# Nanobody mutations against the exodeoxyribonuclease 7 small subunit

The target, exodeoxyribonuclease 7 small subunit from Actinomycetes: MKPISQLGYEEARDELIDVVQQLEQGGLDLEASLKLWERGEELAKCCEAHLAGARKRVEDVLASRESDEA

The starting nanobody: QVQLVETGGGLVQAGGSLRLSCVASGGTSSISTMGWFRQAPGKERDFVAGILWRSGVTYYQDSVKGRFTISRDNAKNTVYLQMNSLKPEDTAVYYCKAAVRDPYDPYYSYVVWGRGTLVTVSS

A model of the two together, with the target as the first chain:
């Protein structure tokens, strides 16, 4: 099983969607629900980390374009 | 369209073991979760065990934890339920369930149920 820290954005997002949909379907007992909720929280953090990295890359591109206009 | 077929049910004495299998066919690349539910006579269908298909993360009803193990074989599109230390209260029809992602809407999935397989645990 691949650690969450090694998931790509799309992998983490897709698993997060699956977790949320399973929780929304209901029917799980408390222990199973808590396990999935904790997993979902970790996946959300993974998604946030990827989005922050993407934002940084865009900022770097914009900064390089400003240096081209003298 | 995903179709599910369960096998492995039967009669077993208390303390015994059974292994259920559920084979998925059709558009199986879209499966997001699989799991097992059971329905005893006169009761609602109740959650037993589930697995997130991509990661293999498993989750269980508290009353079966430590006795039942859900597993998967991705190459065969099959989920298993190994049931050990069976008790008469485990007697039920066991249903395989799959959640299948809509290819055009990643936030929508639909549920598919198998036909069920009867497990009877005698005292």
């Amino acid at each position: 099983m691949k650690p969450i820290s090694q998931l790509g954005y799309e992998e983490a997002r897709d698993e997060l969607i699956d977790v949320v949909q399973q929780l929304e379907q209901g029917g799980l007992d408390l222990e199973a629900s808590l396990k999935l909720w904790e997993r979902g929280e970790e996946l959300a953090k993974c998604c946030e980390a990827h989005l922050a990295g993407a934002r940084k890359r865009v900022e770097d591109v914009l900064a390089s374009r400003e240096s081209d206009e003298a | 369209q995903v179709q599910l077929v369960e096998t492995g049910g039967g009669l077993v004495q208390a303390g015994g073991s059974l292994r259920l299998s559920c084979v998925a066919s059709g558009g199986t690349s879209s499966i997001s979760t699989m799991g097992w539910f059971r329905q005893a006579p006169g009761k609602e269908r109740d959650f037993v065990a589930g697995i997130l298909w991509r990661s293999g993360v498993t989750y269980y009803q508290d009353s079966v934890k430590g006795r039942f193990t859900i597993s998967r074989d991705n190459a065969k599109n099959t989920v298993y339920l190994q049931m050990n230390s069976l008790k008469p209260e485990d007697t039920a029809v066991y249903y395989c369930k799959a959640a299948v992602r809509d290819p055009y809407d990643p936030y929508y999935s639909y549920v598919v149920w198998g036909r069920g397989t009867l497990v009877t645990v005698s005292s």

The site was largely helical, with an acidic stretch at target Glu11, Asp14, Glu15 and Asp18, followed by Gln21, Gln22 and Gln25. It also included nonpolar Val19, Leu28, Ala32 and Leu36, and basic Lys35 and Arg39. The nanobody met it mainly through CDR2 and CDR3.

All structures and binding outcomes here were computed, not measured. Residues are numbered sequentially along each chain, without an antibody numbering scheme. Each variant was built on and compared with the incumbent, the best design up to that point.

## R101Y

R101Y, in CDR3, was predicted to weaken binding greatly. Arg101 had formed a salt bridge with target Asp18, which neutral tyrosine cannot replace. The variant could not be placed reliably on the target, so the lost charge is an inferred cause.

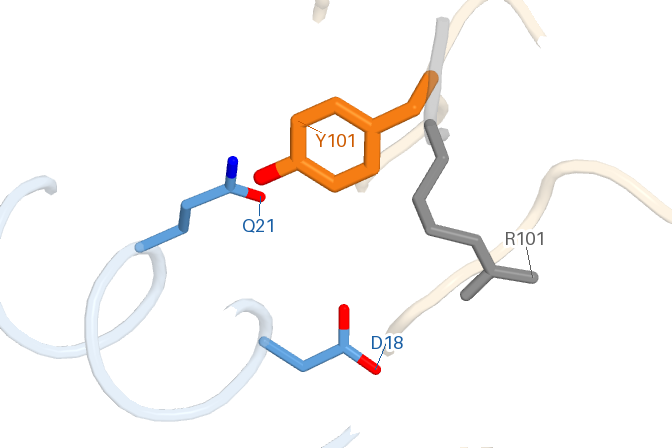
R101Y overlaid on the earlier design's pose near target Asp18 and Gln21, with the old side chain gray, the new one orange and target residues blue. Throughout, dashed lines are the polar contacts of just the one model drawn; a bond that most other predictions lack is treated as absent in the text.

## Y59L

The CDR2 mutation Y59L was expected to give a much weaker binder. Tyr59 had hydrogen-bonded to target Gln22 while resting against Leu28, Ala32 and Leu36. Leucine keeps the hydrophobicity but lacks the reach and the hydroxyl, which may explain why no dependable binding pose emerged.

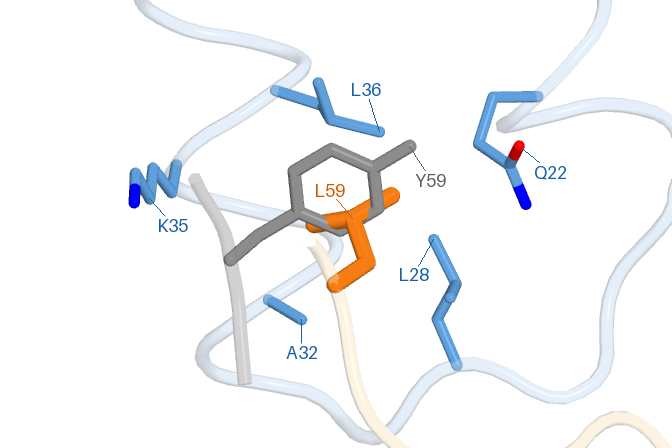
Y59L with target Gln22, Leu28, Ala32, Lys35 and Leu36.

## S32G/S109T

Together, S32G in CDR1 and S109T in CDR3 were predicted to strengthen binding, and this variant became the incumbent. Ser32 had lain against target Asp18, which glycine only grazed. Thr109 traded serine's hydrogen bond to target Gln21 for packing against it.

Binder Arg101 also settled against Asp18, while Arg54 lost its packing with target Asp14 and binder Asp62 sat near the like charges of target Asp29 and Glu31. Neither mutation could be credited alone from this comparison.

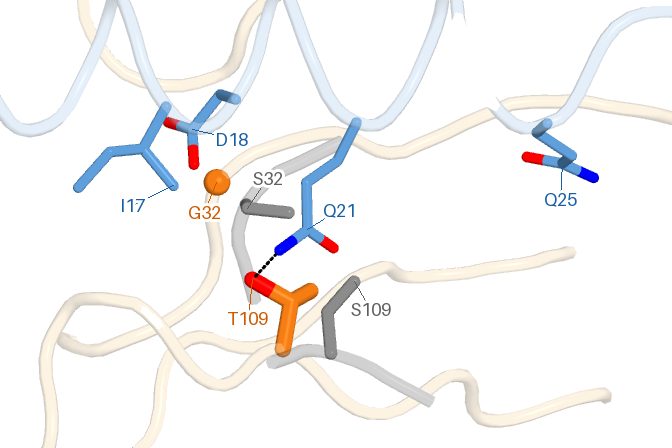
S32G/S109T with target Ile17, Asp18, Gln21 and Gln25.

## L52K

Predicted binding weakened sharply with L52K in CDR2, and the model found no convincing pose. Leu52 had nestled against target Glu15, Val19 and Leu36. Although Glu15 offered an opposite charge, burying lysine beside two hydrophobic side chains was probably too costly.

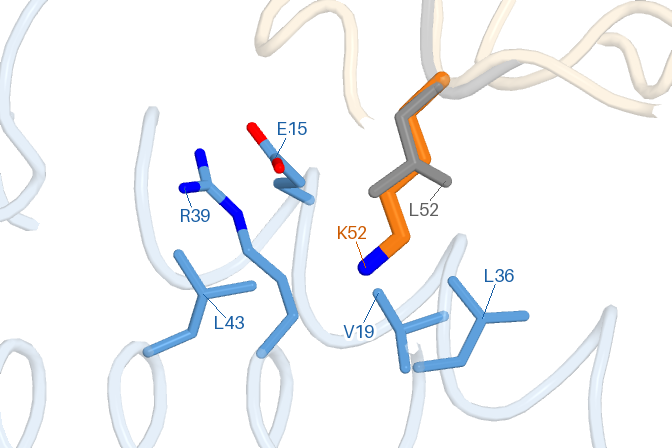
L52K overlaid on the earlier design's pose, with target Glu15, Val19, Leu36, Arg39 and Leu43.

## L52E/R101K

L52E/R101K was expected to be a far weaker binder. It put a carboxylate where Leu52 had met target Glu15, Val19 and Leu36, and it removed the guanidinium that by then bridged to both target Asp14 and Asp18. No trustworthy pose resulted, and either change could have been responsible.

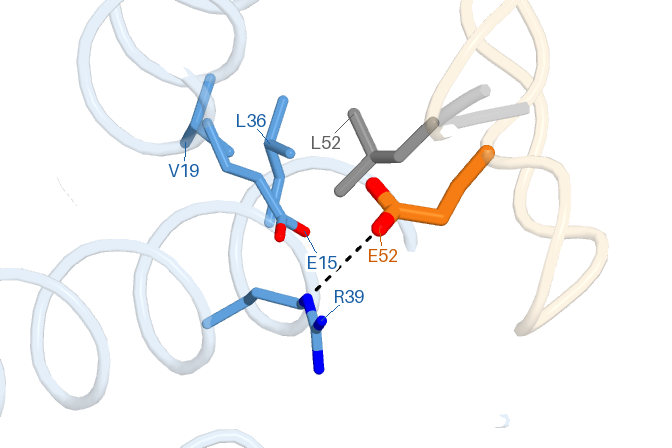
L52E with target Glu15, Val19, Leu36 and Arg39.

## V100L

V100L, in CDR3, was predicted to strengthen binding and was carried forward. Neither valine nor leucine made steady contact with the target. Neighboring Arg101 gained packing against target Ile17, while binder Thr109 drew away from target Gln21. The benefit may have come indirectly, through the shape of the loop.

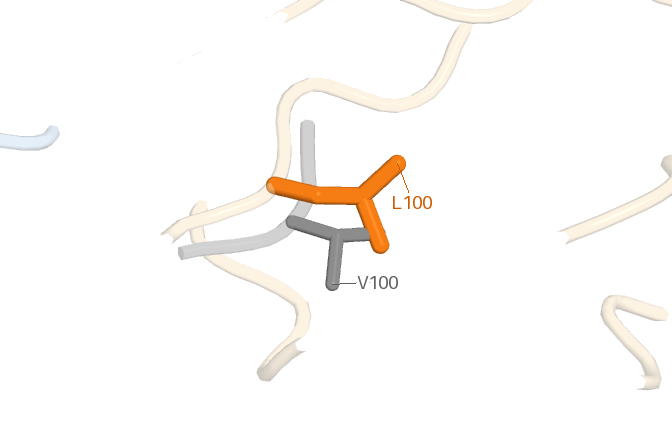
V100L, with no target residue close enough to be drawn.

## S55F

With S55F in CDR2, the nanobody was expected to be a weaker binder. Ser55 had hydrogen-bonded to target Glu15, whereas phenylalanine lay against Glu15 and Leu7. The added nonpolar contact apparently did not make up for depriving the carboxylate of its hydroxyl partner.

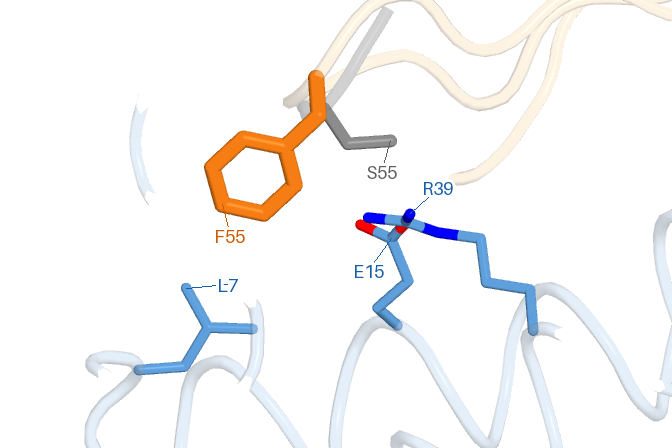
S55F with target Leu7, Glu15 and Arg39.

## S55Y/Y59K

Combining S55Y and Y59K was predicted to weaken binding severely, and left the pose uncertain. Tyrosine replaced the small partner of target Glu15, while lysine replaced the ring that had engaged target Gln22, Leu28, Ala32 and Leu36. Both positions had already proved sensitive, so the loss could not be assigned to one.

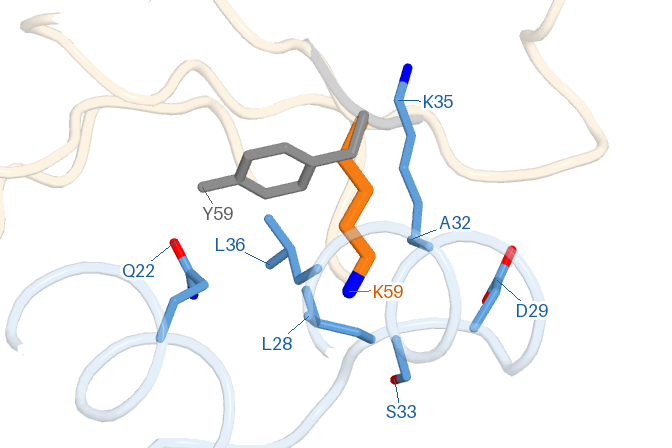
Y59K overlaid on the earlier design's pose, with target Gln22, Leu28, Asp29, Ala32, Ser33, Lys35 and Leu36.

## T58E

T58E, in CDR2, left predicted binding essentially unchanged and was not adopted. Threonine and glutamate both made a backbone hydrogen bond to target Lys35, and no salt bridge appeared. A contact made through the main chain plausibly depends little on the side chain.

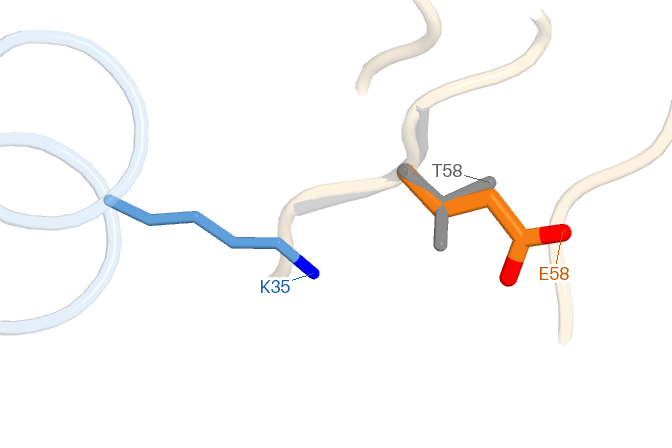
T58E with target Lys35.

## S55R

S55R was expected to make a much weaker binder. Instead of pairing with target Glu15 as serine had, arginine reached to Met1 and Leu7 and hydrogen-bonded to the backbone of Lys2. It also came close to target Arg39, so repulsion probably compounded the loss of the Glu15 bond.

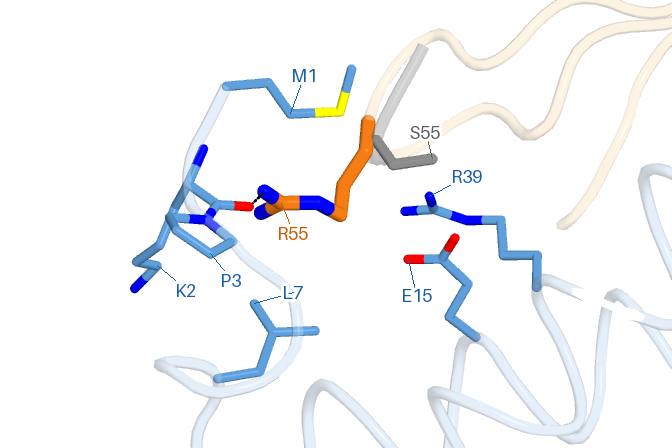
S55R with target Met1, Lys2, Pro3, Leu7, Glu15 and Arg39.

## T109S

The reversion T109S was predicted to weaken binding. Thr109 had only brushed target Ile17 and Gln21, and serine restored the hydrogen bond to Gln21. Binder Arg54 gained contacts with target Asp14 and Asp18, but binder Lys97 and Arg101 lost packing against target Gln25 and Asp18, respectively. Threonine may have helped position CDR3, though the contacts did not clearly explain its advantage.

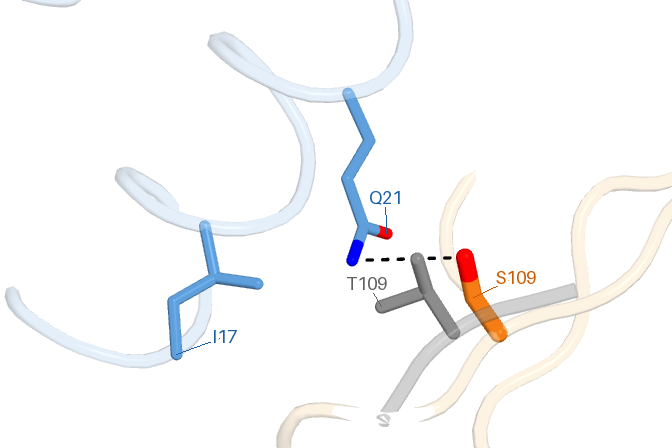
T109S with target Ile17 and Gln21.

## V57S

A large drop in predicted binding followed V57S in CDR2. Val57 had sat against target Met1 and Arg39, whereas serine made only glancing contact with Lys35 and Arg39. Valine's branched hydrocarbon probably filled space against those long side chains that a small polar residue could not.

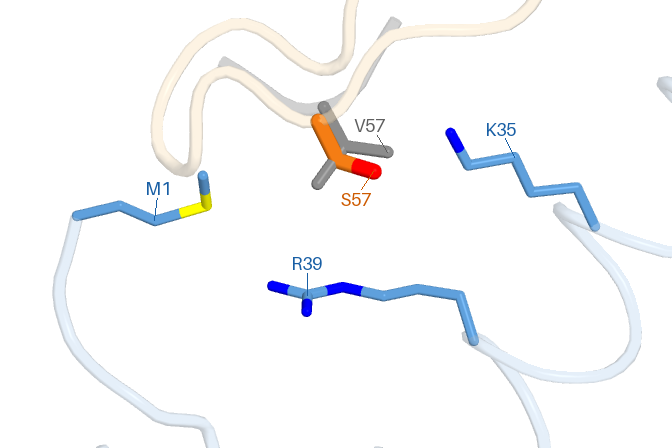
V57S with target Met1, Lys35 and Arg39.

## R54I

R54I, in CDR2, was expected to be a stronger binder and became the incumbent. Arg54 had bridged to target Asp14 in the starting design, but by now merely leaned on Glu11. Isoleucine fitted against Glu11, Asp14 and Glu15.

Binder Thr33 also gained a hydrogen bond and packing with target Gln22, and binder Ser55 formed a main-chain hydrogen bond with target Lys2. Acidic side chains have nonpolar stems, and covering them seemingly did more here than an unpaired positive charge.

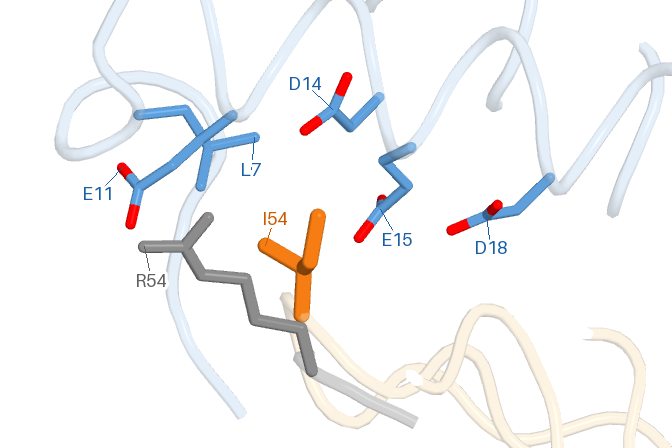
R54I with target Leu7, Glu11, Asp14, Glu15 and Asp18.

## Y59T/R101N

Y59T/R101N was predicted to weaken binding drastically, with no credible pose. Threonine was probably too short to reproduce Tyr59's contacts with target Gln22, Leu28, Ala32 and Leu36. Asparagine could not replace Arg101's salt bridges to target Asp14 and Asp18. Their separate costs were unresolved.

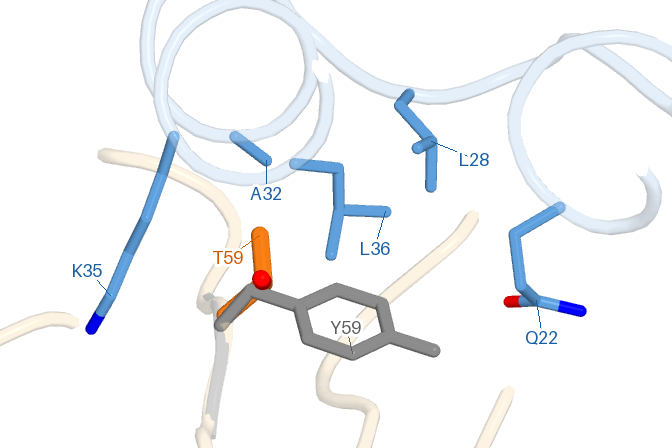
Y59T overlaid on the earlier design's pose, with target Gln22, Leu28, Ala32, Lys35 and Leu36.

## R101Y/T109I

The CDR3 pair R101Y/T109I was expected to bind far more weakly, and its placement was unreliable. Arg101's two salt bridges were removed, and a larger hydrophobe was introduced where Thr109 had skimmed target Ile17 and Gln21. Given the earlier R101Y result, little could be concluded about isoleucine.

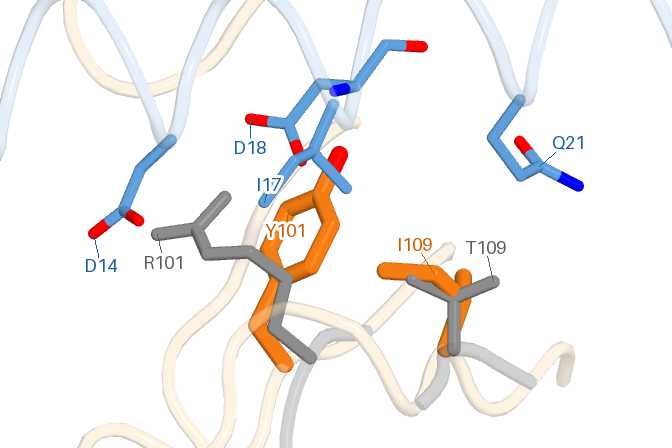
R101Y/T109I overlaid on the earlier design's pose, with target Asp14, Ile17, Asp18 and Gln21.

## R101Y on the updated incumbent

R101Y alone was again predicted to weaken binding greatly, leaving no dependable pose. Arg101 had lain along target Asp14, Ile17 and Asp18, pairing with both aspartates. The gains accumulated elsewhere evidently could not compensate for its removal.

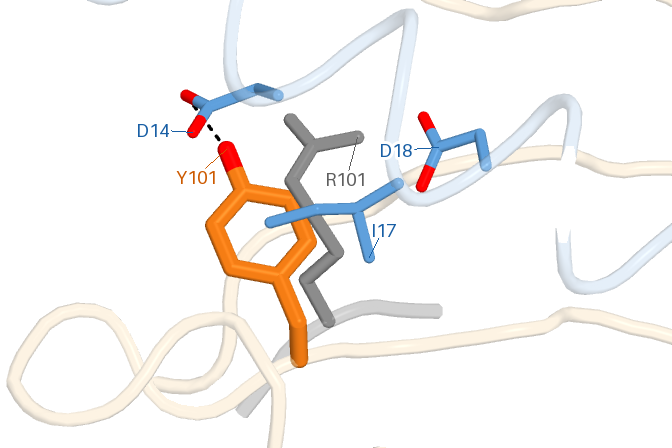
R101Y with target Asp14, Ile17 and Asp18.

## G32R

Placing arginine in CDR1 with G32R gave what was expected to be a much weaker binder. Where glycine had scarcely reached target Asp18, arginine packed against it and formed a salt bridge. However, binder Ile54 lost its contacts with target Glu11, Asp14 and Glu15, and binder Asp62 approached the like charge of target Glu31. The bulky side chain probably shifted the nanobody, costing more than the bridge returned.

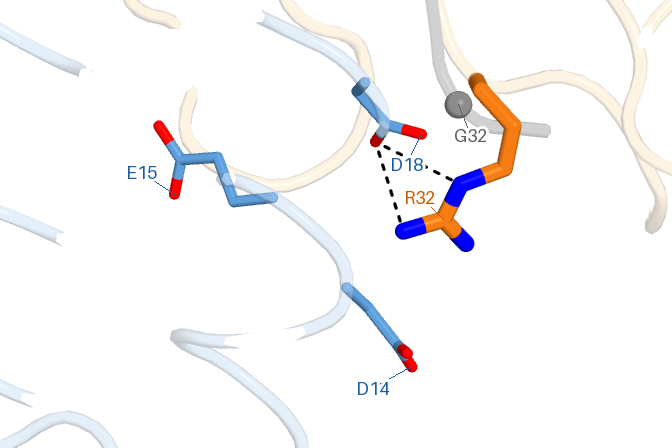
G32R with target Asp14, Glu15 and Asp18.

## Y59Q

Y59Q was predicted to weaken binding. Glutamine kept tyrosine's hydrogen bond to target Gln22 and its contacts with Leu28 and Leu36, but missed Ala32. Despite some new packing elsewhere, binder Leu52 lost target Val19, and binder Thr58 and Asp62 lost their backbone hydrogen bonds to target Lys35 and Asp29. The ring therefore seemed to help seat the surrounding interface, beyond presenting a hydroxyl.

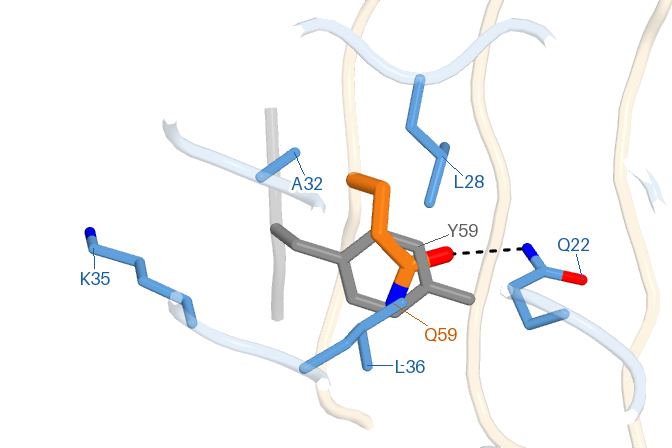
Y59Q with target Gln22, Leu28, Ala32, Lys35 and Leu36.

## The resulting design

The best design overall carried S32G/R54I/V100L/S109T. It was expected to be a much stronger binder than the starting nanobody, and its interface was modelled with confidence.

Its sequence: QVQLVETGGGLVQAGGSLRLSCVASGGTSSIGTMGWFRQAPGKERDFVAGILWISGVTYYQDSVKGRFTISRDNAKNTVYLQMNSLKPEDTAVYYCKAALRDPYDPYYTYVVWGRGTLVTVSS

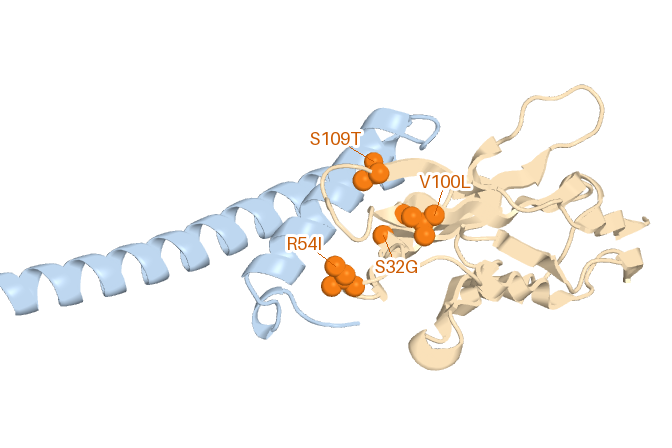
The final complex, with the target pale blue, the binder pale orange and side chains that differ from the start as orange spheres.

## What this target wants from a binder

The predictions favor an interface carried by CDR2 and Arg101. Binder position 59 wants tyrosine, which both bonds to target Gln22 and covers Leu28, Ala32 and Leu36. Nonpolar side chains suit Leu52 against target Val19 and Leu36, Val57 against Met1 and Arg39, and Ile54 along the acidic stretch. Position 55 wants a small hydrogen-bond donor for target Glu15, and position 101 an arginine spanning Asp14 and Asp18.

Around that core, the models favor a small residue at binder position 32, leucine at 100 and threonine at 109, possibly for indirect reasons. Position 58 tolerated glutamate without benefit.

The changes to avoid, by these predictions, are charge at 52, bulk at 32 or 55, a small polar residue at 57, and loss of Tyr59 or Arg101. Positive charge appears useful on this acidic surface only where it finds a partner without displacing neighboring contacts.